Designing a minibinder against a Phytoplasma DNA methyltransferase

The starting design is a 93-residue minibinder that lays its strands across a largely helical surface of its target, a site-specific, adenine-specific DNA methyltransferase from Phytoplasma (possibly just one domain).

Target sequence: MWRQSFQNPDHFVHKVQKIENYLYQHQEQTQQKQAFKHLLNQYNQNSRKSKKLTRSAIFYVLNKYAFRGITRYDRHNNLKATFGYKPKKNAHH

Starting design: SNAVYVEADEENGILTIAIIDKKVLAKFKKGATVLVTAGDTTKTKKASYKELGSVPINFKKKDLKNVIYITIDPVGSDDNVLFVPFDPKKGNQ

The predicted pose of the binder on its target:
């Protein structure tokens, strides 16, 4: 059922959409901030080699919804970002 | 999804997570990392294939009152990551 292929752009887009829906599943911004923190923790804990597609999809969502689009790495190579309190944006166009 | 059962025992400070769909569980034969964000706390617990039938994680009572973000992340796969929503006030819906 699931496909494991970095050569399948629809697989990446599907993961991004799933993660985006997870981030915005609740209307309360405080809950969205919690989901953002959860995704950031997952990104930093995931293996860079065995979780490349998942990490890329999470990073795309984190970067899209971070405050001013700002992400950075600390000296321990952990991603740092703050939730931007943005509404969910559709990718229709 | 309906594939994952979650129960919050606020009185005893225990969150229990289980994969209950056999087809979904079959994707986790090498085990998983269970990542949970509840309140101000994020915890990680490794679970074997057998242990994924019931994964208990301790939290403070106050952390189990609000929305909890759960990821079940299979070992050795960049696919089949489960993003599990759970609201203790609504239960498993």
């Amino acid at each position: 059922m699931w496909r494991q292929s970095f050569q399948n752009p629809d697989h990446f887009v599907h993961k991004v959409q799933k993660i985006e829906n997870y981030l915005y599943q609740h209307q309360e911004q405080t809950q969205q901030k919690q989901a953002f923190k959860h995704l950031l923790n997952q990104y930093n804990q995931n293996s860079r080699k065995s979780k490349k597609l998942t990490r890329s999809a999470i990073f795309y969502v984190l970067n899209k919804y971070a405050f001013r689009g700002i992400t950075r790495y600390d000296r321990h190579n952990n991603l740092k970002a703050t939730f931007g309190y943005k509404p969910k944006k559709n990718a229709h166009h | 999804s309906n594939a994952v059962y979650v129960e919050a025992d606020e009185e005893n400070g225990i969150l229990t997570i289980a994969i209950i769909d056999k087809k979904v569980l079959a994707k986790f034969k090498k085990g998983a990392t269970v990542l949970v964000t509840a309140g101000d706390t994020t915890k990680t617990k490794k679970a074997s294939y057998k242990e994924l039938g019931s994964v208990p994680i301790n939290f403070k009572k106050k952390d189990l009152k609000n929305v909890i973000y759960i990821t079940i992340d299979p070992v050795g796969s960049d696919d089949n990551v489960l993003f599990v929503p759970f609201d203790p006030k609504k239960g498993n819906q």

The binder's Leu35, Thr37, Tyr69 and Thr71 gather around the target's His38, while its Phe83 rests among the target's Lys18, Ile19, Tyr22, Leu39 and Gln42. A binder loop carrying Asp78 and Asp79 reaches the target's His11, Lys15 and the stretch from Ser50 to Thr54.

All structures and outcomes here come from computer prediction, and none is measured. Each trial makes substitutions in the working design, the best binder so far, and is compared with it.

1. Problem: What happens with arginine in place of Asp73? Solution: The modelled interaction gets much weaker. Asp73, on strand 6, forms a salt bridge with the target's Lys51, whereas arginine only grazes the target's Gln42, Gln45 and Asn46. The binder's Pro74 and Ser77 also lose their backbone hydrogen bonds to that lysine. Reversing the charge probably unsettles this whole patch.

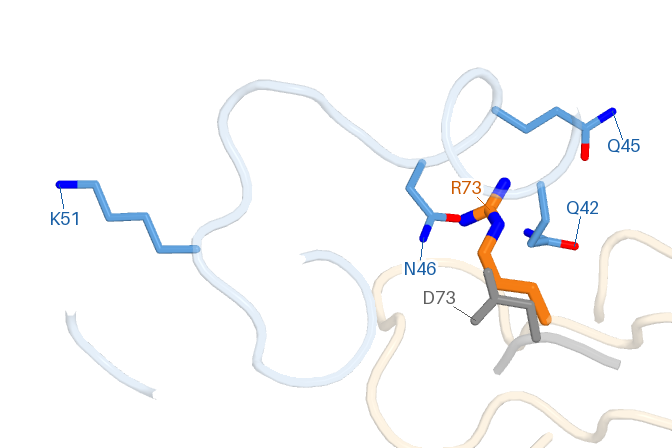
Arginine (orange) in place of Asp73 (gray), with the target's Gln42, Gln45, Asn46 and Lys51 in blue. Throughout, dashed lines are the polar contacts of just the one model drawn; the description keeps to bonds found in a majority of the models.

2. Problem: How does the design fare with proline in place of Leu35 and isoleucine in place of Pro85? Solution: It has a far weaker modelled interaction, with no reliable placement on the target. Leu35 normally lies against the target's His38, Asn41 and Gln42, and Pro85 against its Tyr22. Proline lacks a backbone NH and may disrupt strand 3, but either substitution could be responsible.

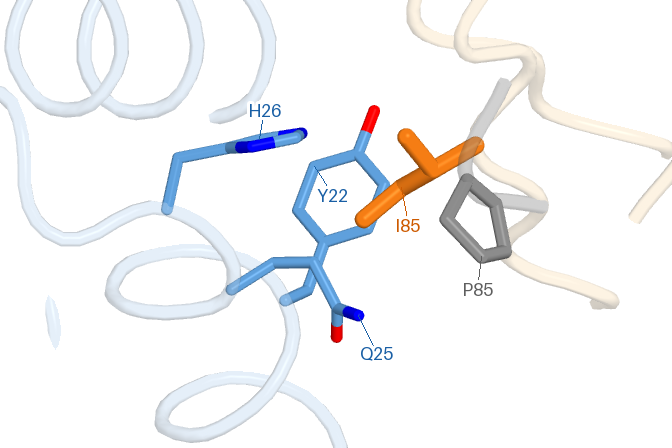
Isoleucine in place of Pro85, with the target's Tyr22, Gln25 and His26.

3. Problem: What follows from alanine in place of Pro74 and aspartate in place of Asn80? Solution: The modelled interaction is essentially unchanged, and the working design stays. Alanine keeps the hydrogen bond to the target's Lys51, which uses the binder's backbone and so needs no particular side chain. Loop position 80 has no lasting target contact either way.

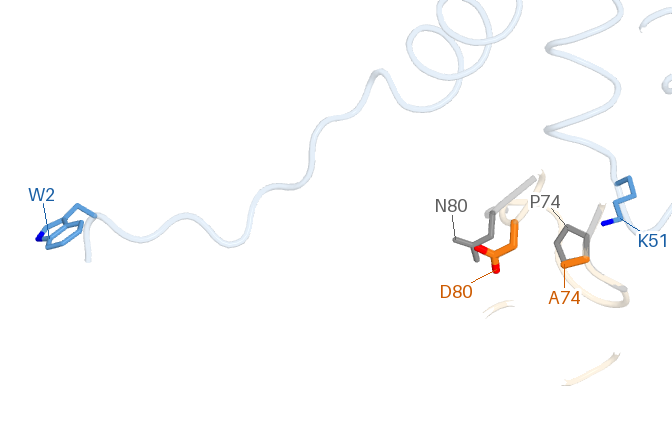
Alanine in place of Pro74 and aspartate in place of Asn80, with the target's Trp2 and Lys51.

4. Problem: What about tyrosine in place of Thr71 and arginine in place of Asp78? Solution: The modelled interaction weakens sharply, and the binder's position becomes uncertain. Thr71 had hydrogen-bonded to the target's His38 and Gln42, and Asp78 to the target backbone from Lys52 to Thr54. Both replacements are bulkier and arginine reverses a charge, so either might spoil the fit.

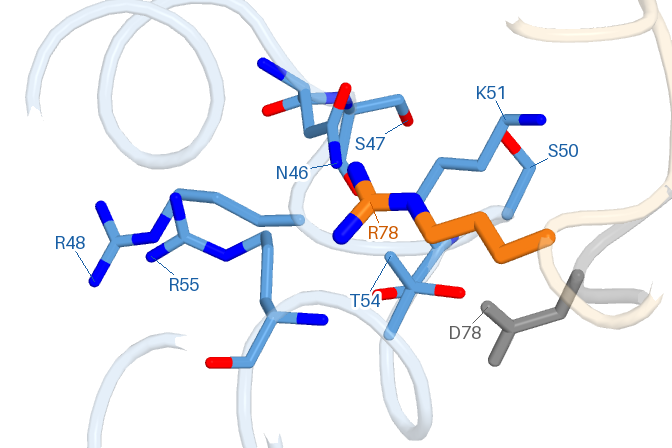
Arginine in place of Asp78, overlaid on the earlier design's pose, near the target's Ser50, Lys51, Thr54 and Arg55.

5. Problem: What does tryptophan in place of Phe83 do? Solution: The modelled interaction gets stronger, and this becomes the working design. From strand 7, tryptophan keeps the packing against the target's Lys18, Ile19, Tyr22 and Leu39, gives up Gln42 and reaches Ile58. The larger ring probably fills this mostly hydrophobic pocket more completely.

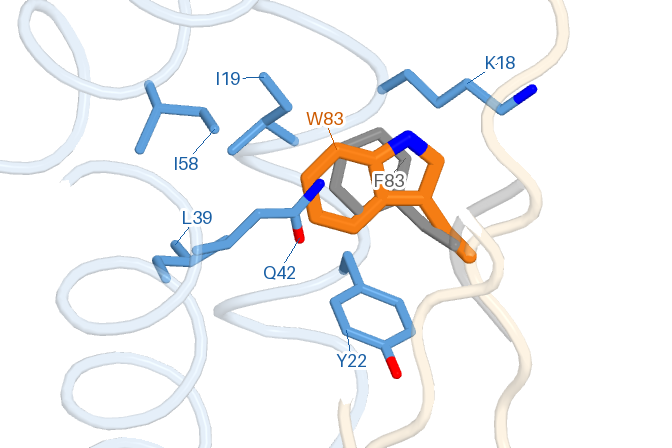
Tryptophan in place of Phe83, among the target's Lys18, Ile19, Tyr22, Leu39, Gln42 and Ile58.

6. Problem: What comes of lysine in place of Phe28 and serine in place of Thr44? Solution: A stronger modelled interaction results, and both are carried forward. Loop position 28 has no steady target contact before or after, and serine merely brushes the target's Gln45, to which threonine hydrogen-bonded. Elsewhere, the binder's Trp83 gains a hydrogen bond to the target's Gln42 and packing on Thr54. The local contacts do not explain the gain, and neither substitution can be credited alone.

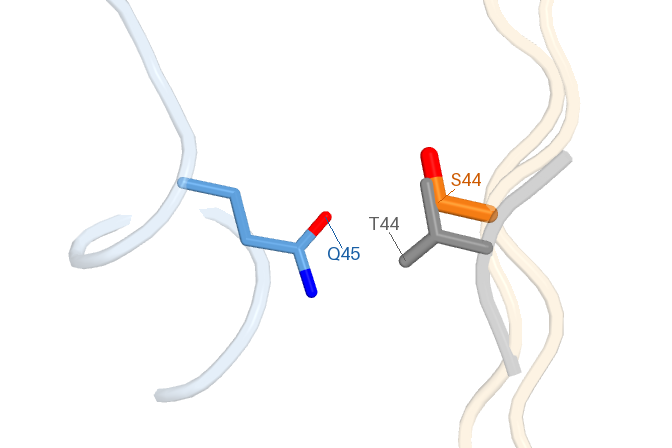
Serine in place of Thr44, beside the target's Gln45.

7. Problem: What happens now with phenylalanine in place of Trp83? Solution: The modelled interaction becomes far weaker. Phenylalanine still meets the target's Ile19, Tyr22 and Ile58 and picks up Leu39, but loses Gln42 and Thr54. It is smaller than tryptophan and has no ring NH to donate a hydrogen bond, and both differences may matter.

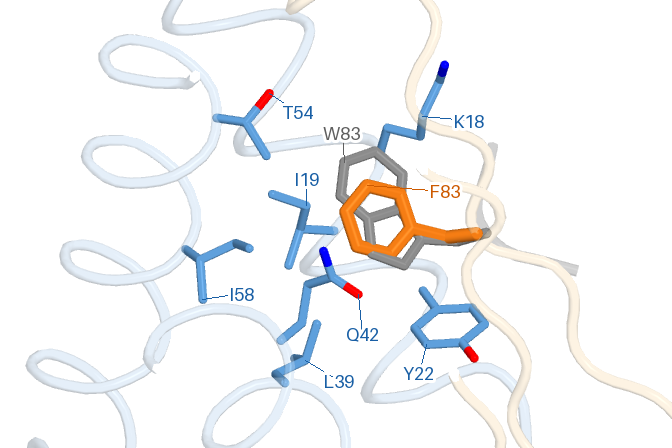
Phenylalanine in place of Trp83, with target residues including Ile19, Tyr22, Gln42 and Ile58.

8. Problem: What is the effect of threonine in place of Ser44 and phenylalanine in place of Trp83? Solution: The result is a much weaker modelled interaction. Threonine recovers the hydrogen bond to the target's Gln45, but phenylalanine loses the target's Gln42, Thr54 and Ile58. Given trial 7, the smaller ring is the likely cause, and the recovered bond does not compensate.

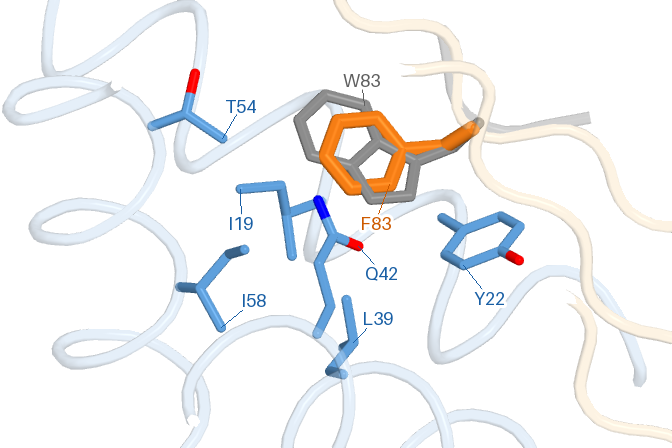
Phenylalanine in place of Trp83, with the target's Ile19, Tyr22, Leu39, Gln42, Thr54 and Ile58.

9. Problem: How does arginine in place of Ser44 fare? Solution: The modelled interaction gets weaker. Arginine reaches from strand 4 to lie against the target's Gln45, which serine hardly meets, so the contacts do not explain the decline. A long, positive side chain may be unwelcome on this lysine-rich target.

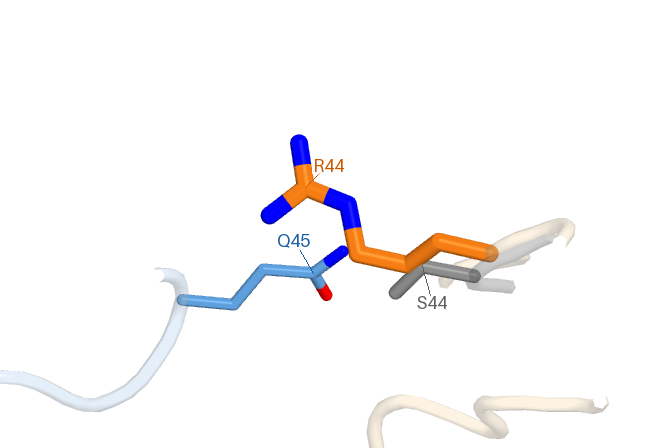
Arginine in place of Ser44, beside the target's Gln45.

10. Problem: What happens with alanine in place of Leu35 and valine in place of Ile70? Solution: The modelled interaction weakens greatly. Alanine only skims the target's His38 and Gln42, where leucine packed, and the binder's Thr71 and Trp83 lose their hydrogen bonds to that glutamine. Valine preserves the backbone hydrogen bond to the target's Tyr22. Lost leucine packing is a plausible cause, though valine could also disturb the binder's fold.

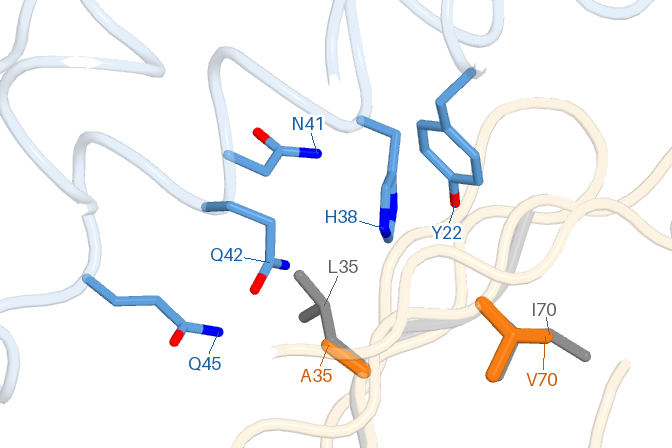
Alanine in place of Leu35 and valine in place of Ile70, with the target's Tyr22, His38, Asn41, Gln42 and Gln45.

11. Problem: What about alanine in place of Val36 and glutamate in place of Val81? Solution: The modelled interaction holds about level, so neither is kept. Position 36 remains at the fringe of the target's His38. Glutamate turns a marginal loop position into a salt bridge with the target's Lys15, but the binder's Thr71 and Trp83 stop hydrogen-bonding to the target's Gln42. Gains and losses may cancel.

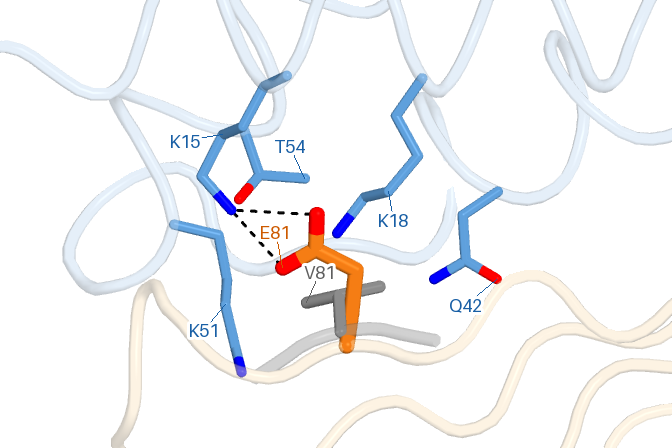
Glutamate in place of Val81, with the target's Lys15, Lys18, Gln42, Lys51 and Thr54.

12. Problem: What does tyrosine in place of Asp78 do? Solution: It makes the modelled interaction much weaker. Aspartate hydrogen-bonds to the target backbone at Lys52, Leu53 and Thr54 and to the Thr54 side chain, while tyrosine retains only a glancing contact with the target's Lys51. A compact carboxylate suits the exposed NH groups at the start of a helix, a role that a bulky, neutral ring apparently cannot fill.

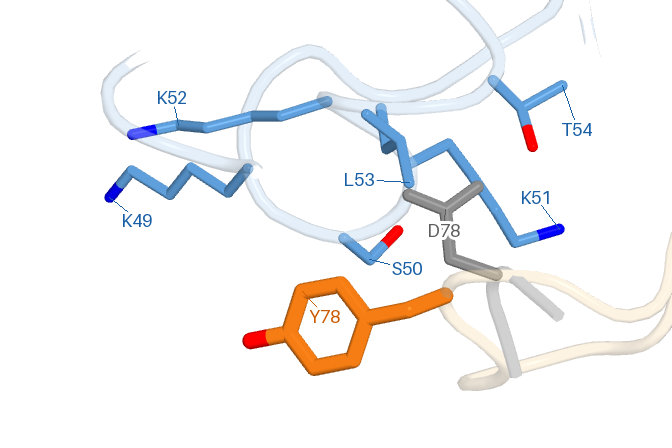
Tyrosine in place of Asp78, with the target's stretch from Lys49 to Thr54.

13. Problem: What follows from lysine in place of Leu35 and glutamine in place of Val84? Solution: The modelled interaction is far weaker, and no dependable pose emerges. Leu35 had packed against the target's His38 and Gln42, and the Val84 backbone had bonded to its Tyr22. Both substitutions put polar side chains at hydrophobic strand positions, which could harm the interface or the fold; their effects cannot be separated.

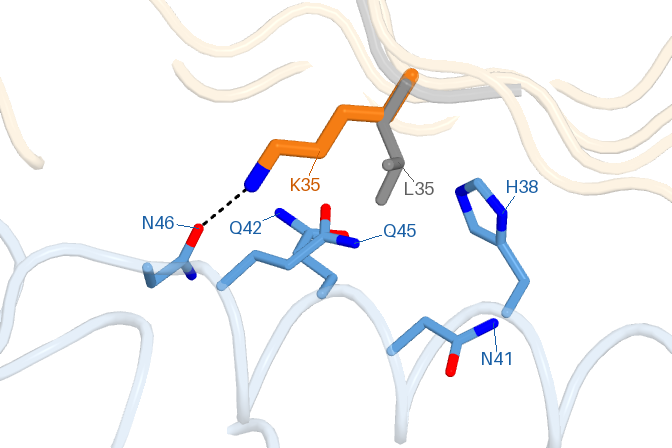
Lysine in place of Leu35, with the target's His38, Asn41, Gln42, Gln45 and Asn46.

14. Problem: How do tyrosine in place of Leu35 and phenylalanine in place of Trp83 fare together? Solution: They leave a much weaker modelled interaction. Tyrosine abandons the target's His38, packs against Gln42 and Gln45, and hydrogen-bonds to Asn46. Phenylalanine loses the target's Gln42, Thr54 and Ile58. Since phenylalanine alone causes a large drop, tyrosine's own effect remains unclear.

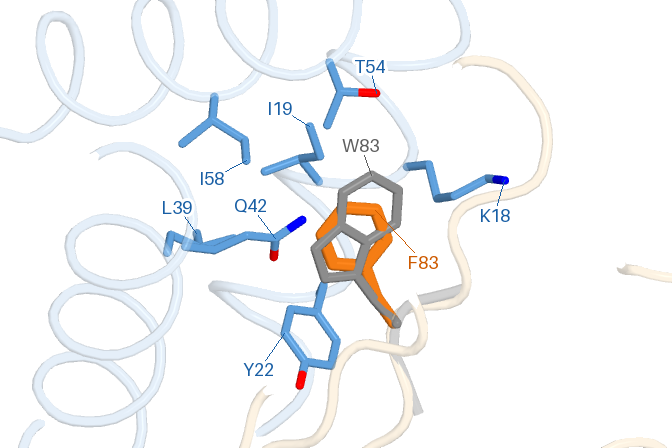
Phenylalanine in place of Trp83, with target residues including Lys18, Ile19, Tyr22 and Leu39.

15. Problem: What happens with serine in place of Asp79? Solution: The modelled interaction gets far weaker. Aspartate rests against the target's His11, while serine just grazes its Lys15. The binder's Trp83 also loses the target's Ile58, and Val84 its backbone bond to the target's Tyr22. Negative charge near Lys15, a salt-bridge partner in the starting design, may help seat the loop and the following strand.

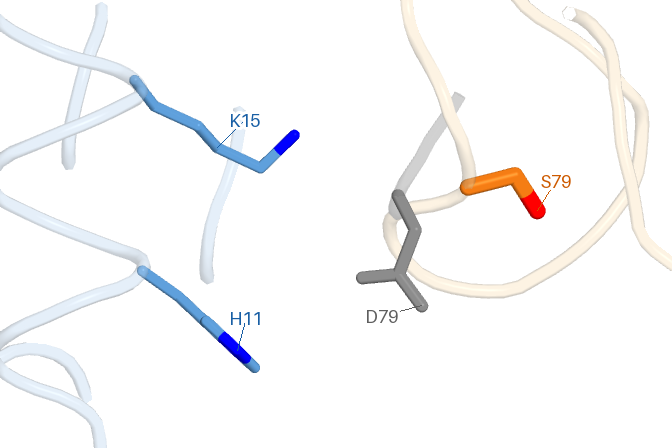
Serine in place of Asp79, with the target's His11 and Lys15.

16. Problem: What comes of glutamate in place of Pro74 and tyrosine in place of Trp83? Solution: A large weakening of the modelled interaction follows. Glutamate keeps the backbone bond to the target's Lys51. Tyrosine still hydrogen-bonds to the target's Gln42 but no longer reaches Thr54 or Ile58. This suggests that tryptophan's size matters beyond its hydrogen bond, although glutamate may share the blame.

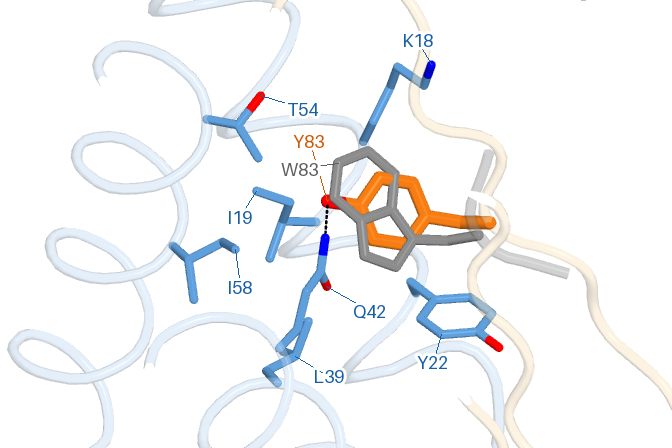
Tyrosine in place of Trp83, with target residues including Ile19, Tyr22, Gln42, Thr54 and Ile58.

17. Problem: What is the effect of isoleucine in place of Thr37? Solution: The modelled interaction weakens drastically, leaving no trustworthy arrangement of the complex. Thr37, on strand 3, both packs against and hydrogen-bonds to the target's His38. Isoleucine is similarly branched but larger and without a hydroxyl, so it probably loses the bond and may crowd the histidine.

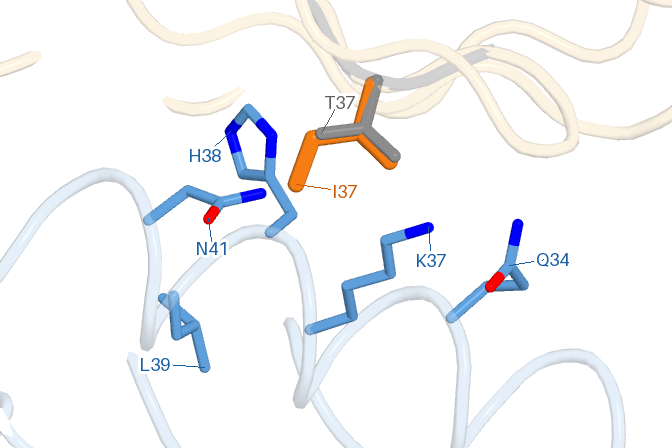
Isoleucine in place of Thr37, overlaid on the earlier design's pose, with the target's Gln34, Lys37, His38, Leu39 and Asn41.

18. Problem: What happens with serine in place of Ala18 and serine in place of Pro85? Solution: The modelled interaction strengthens, and both join the working design. The binder's position 18, on strand 2, has no steady target contact either way. Ser85 trades proline's packing on the target's Tyr22 for hydrogen bonds to its Gln25 and His26, and the binder's Tyr69 also gains contact with that histidine. These polar partners make Ser85 the likelier contributor, though it is not tested alone. The gain comes despite Thr71 and Trp83 losing their hydrogen bonds to the target's Gln42.

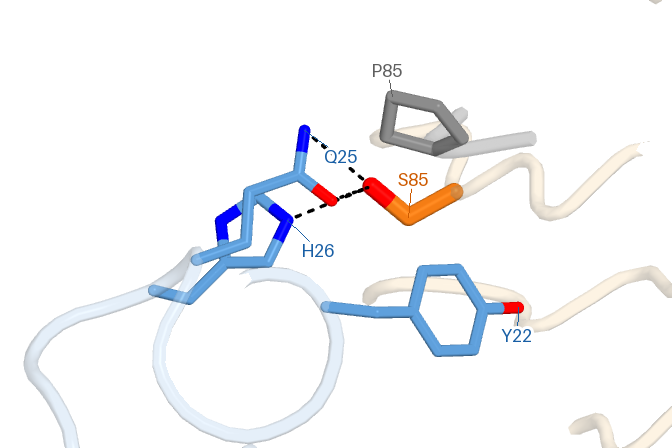
Serine in place of Pro85, with the target's Tyr22, Gln25 and His26.

The best design overall is the one from trial 18, carrying Ser18, Lys28, Ser44, Trp83 and Ser85. Its modelled interaction is far stronger than the starting design's, and its interface is predicted with confidence.

Final design: SNAVYVEADEENGILTISIIDKKVLAKKKKGATVLVTAGDTTKSKKASYKELGSVPINFKKKDLKNVIYITIDPVGSDDNVLWVSFDPKKGNQ

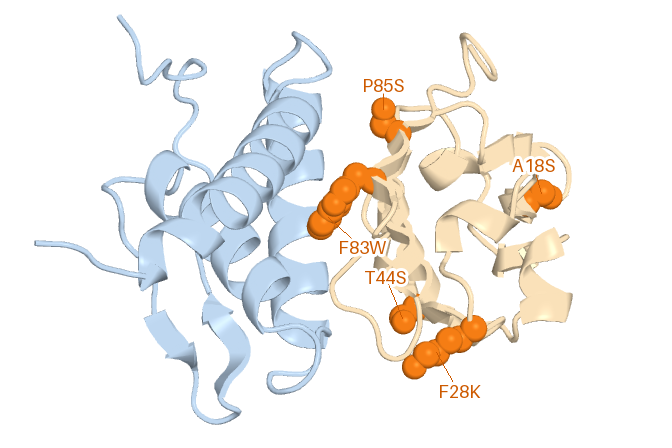
The final complex, with the target in pale blue, the binder in pale orange and side chains that differ from the start as orange spheres.

Against this target, the predictions favor a large aromatic side chain at binder position 83, with tryptophan filling the pocket around the target's Ile19, Tyr22, Leu39 and Ile58. They also favor aspartates at binder positions 73, 78 and 79, facing the target's Lys51, its backbone near Thr54, and its His11 and Lys15, respectively.

Around the target's His38, the preferred binder keeps the hydroxyl of Thr37 and the hydrophobic packing of Leu35, along with Tyr69 and Thr71. Serine appears to suit position 44, near the target's Gln45, and position 85, near its Gln25 and His26. The evidence for positions 35, 71 and 85, and for serine at 44, comes from paired substitutions, and Tyr69 is never varied.

The predictions argue against removing those aspartates, shrinking the ring at 83, putting isoleucine at 37, or introducing arginine at 44 or 73. An added contact does not by itself promise a stronger modelled interaction, especially when established ones are lost.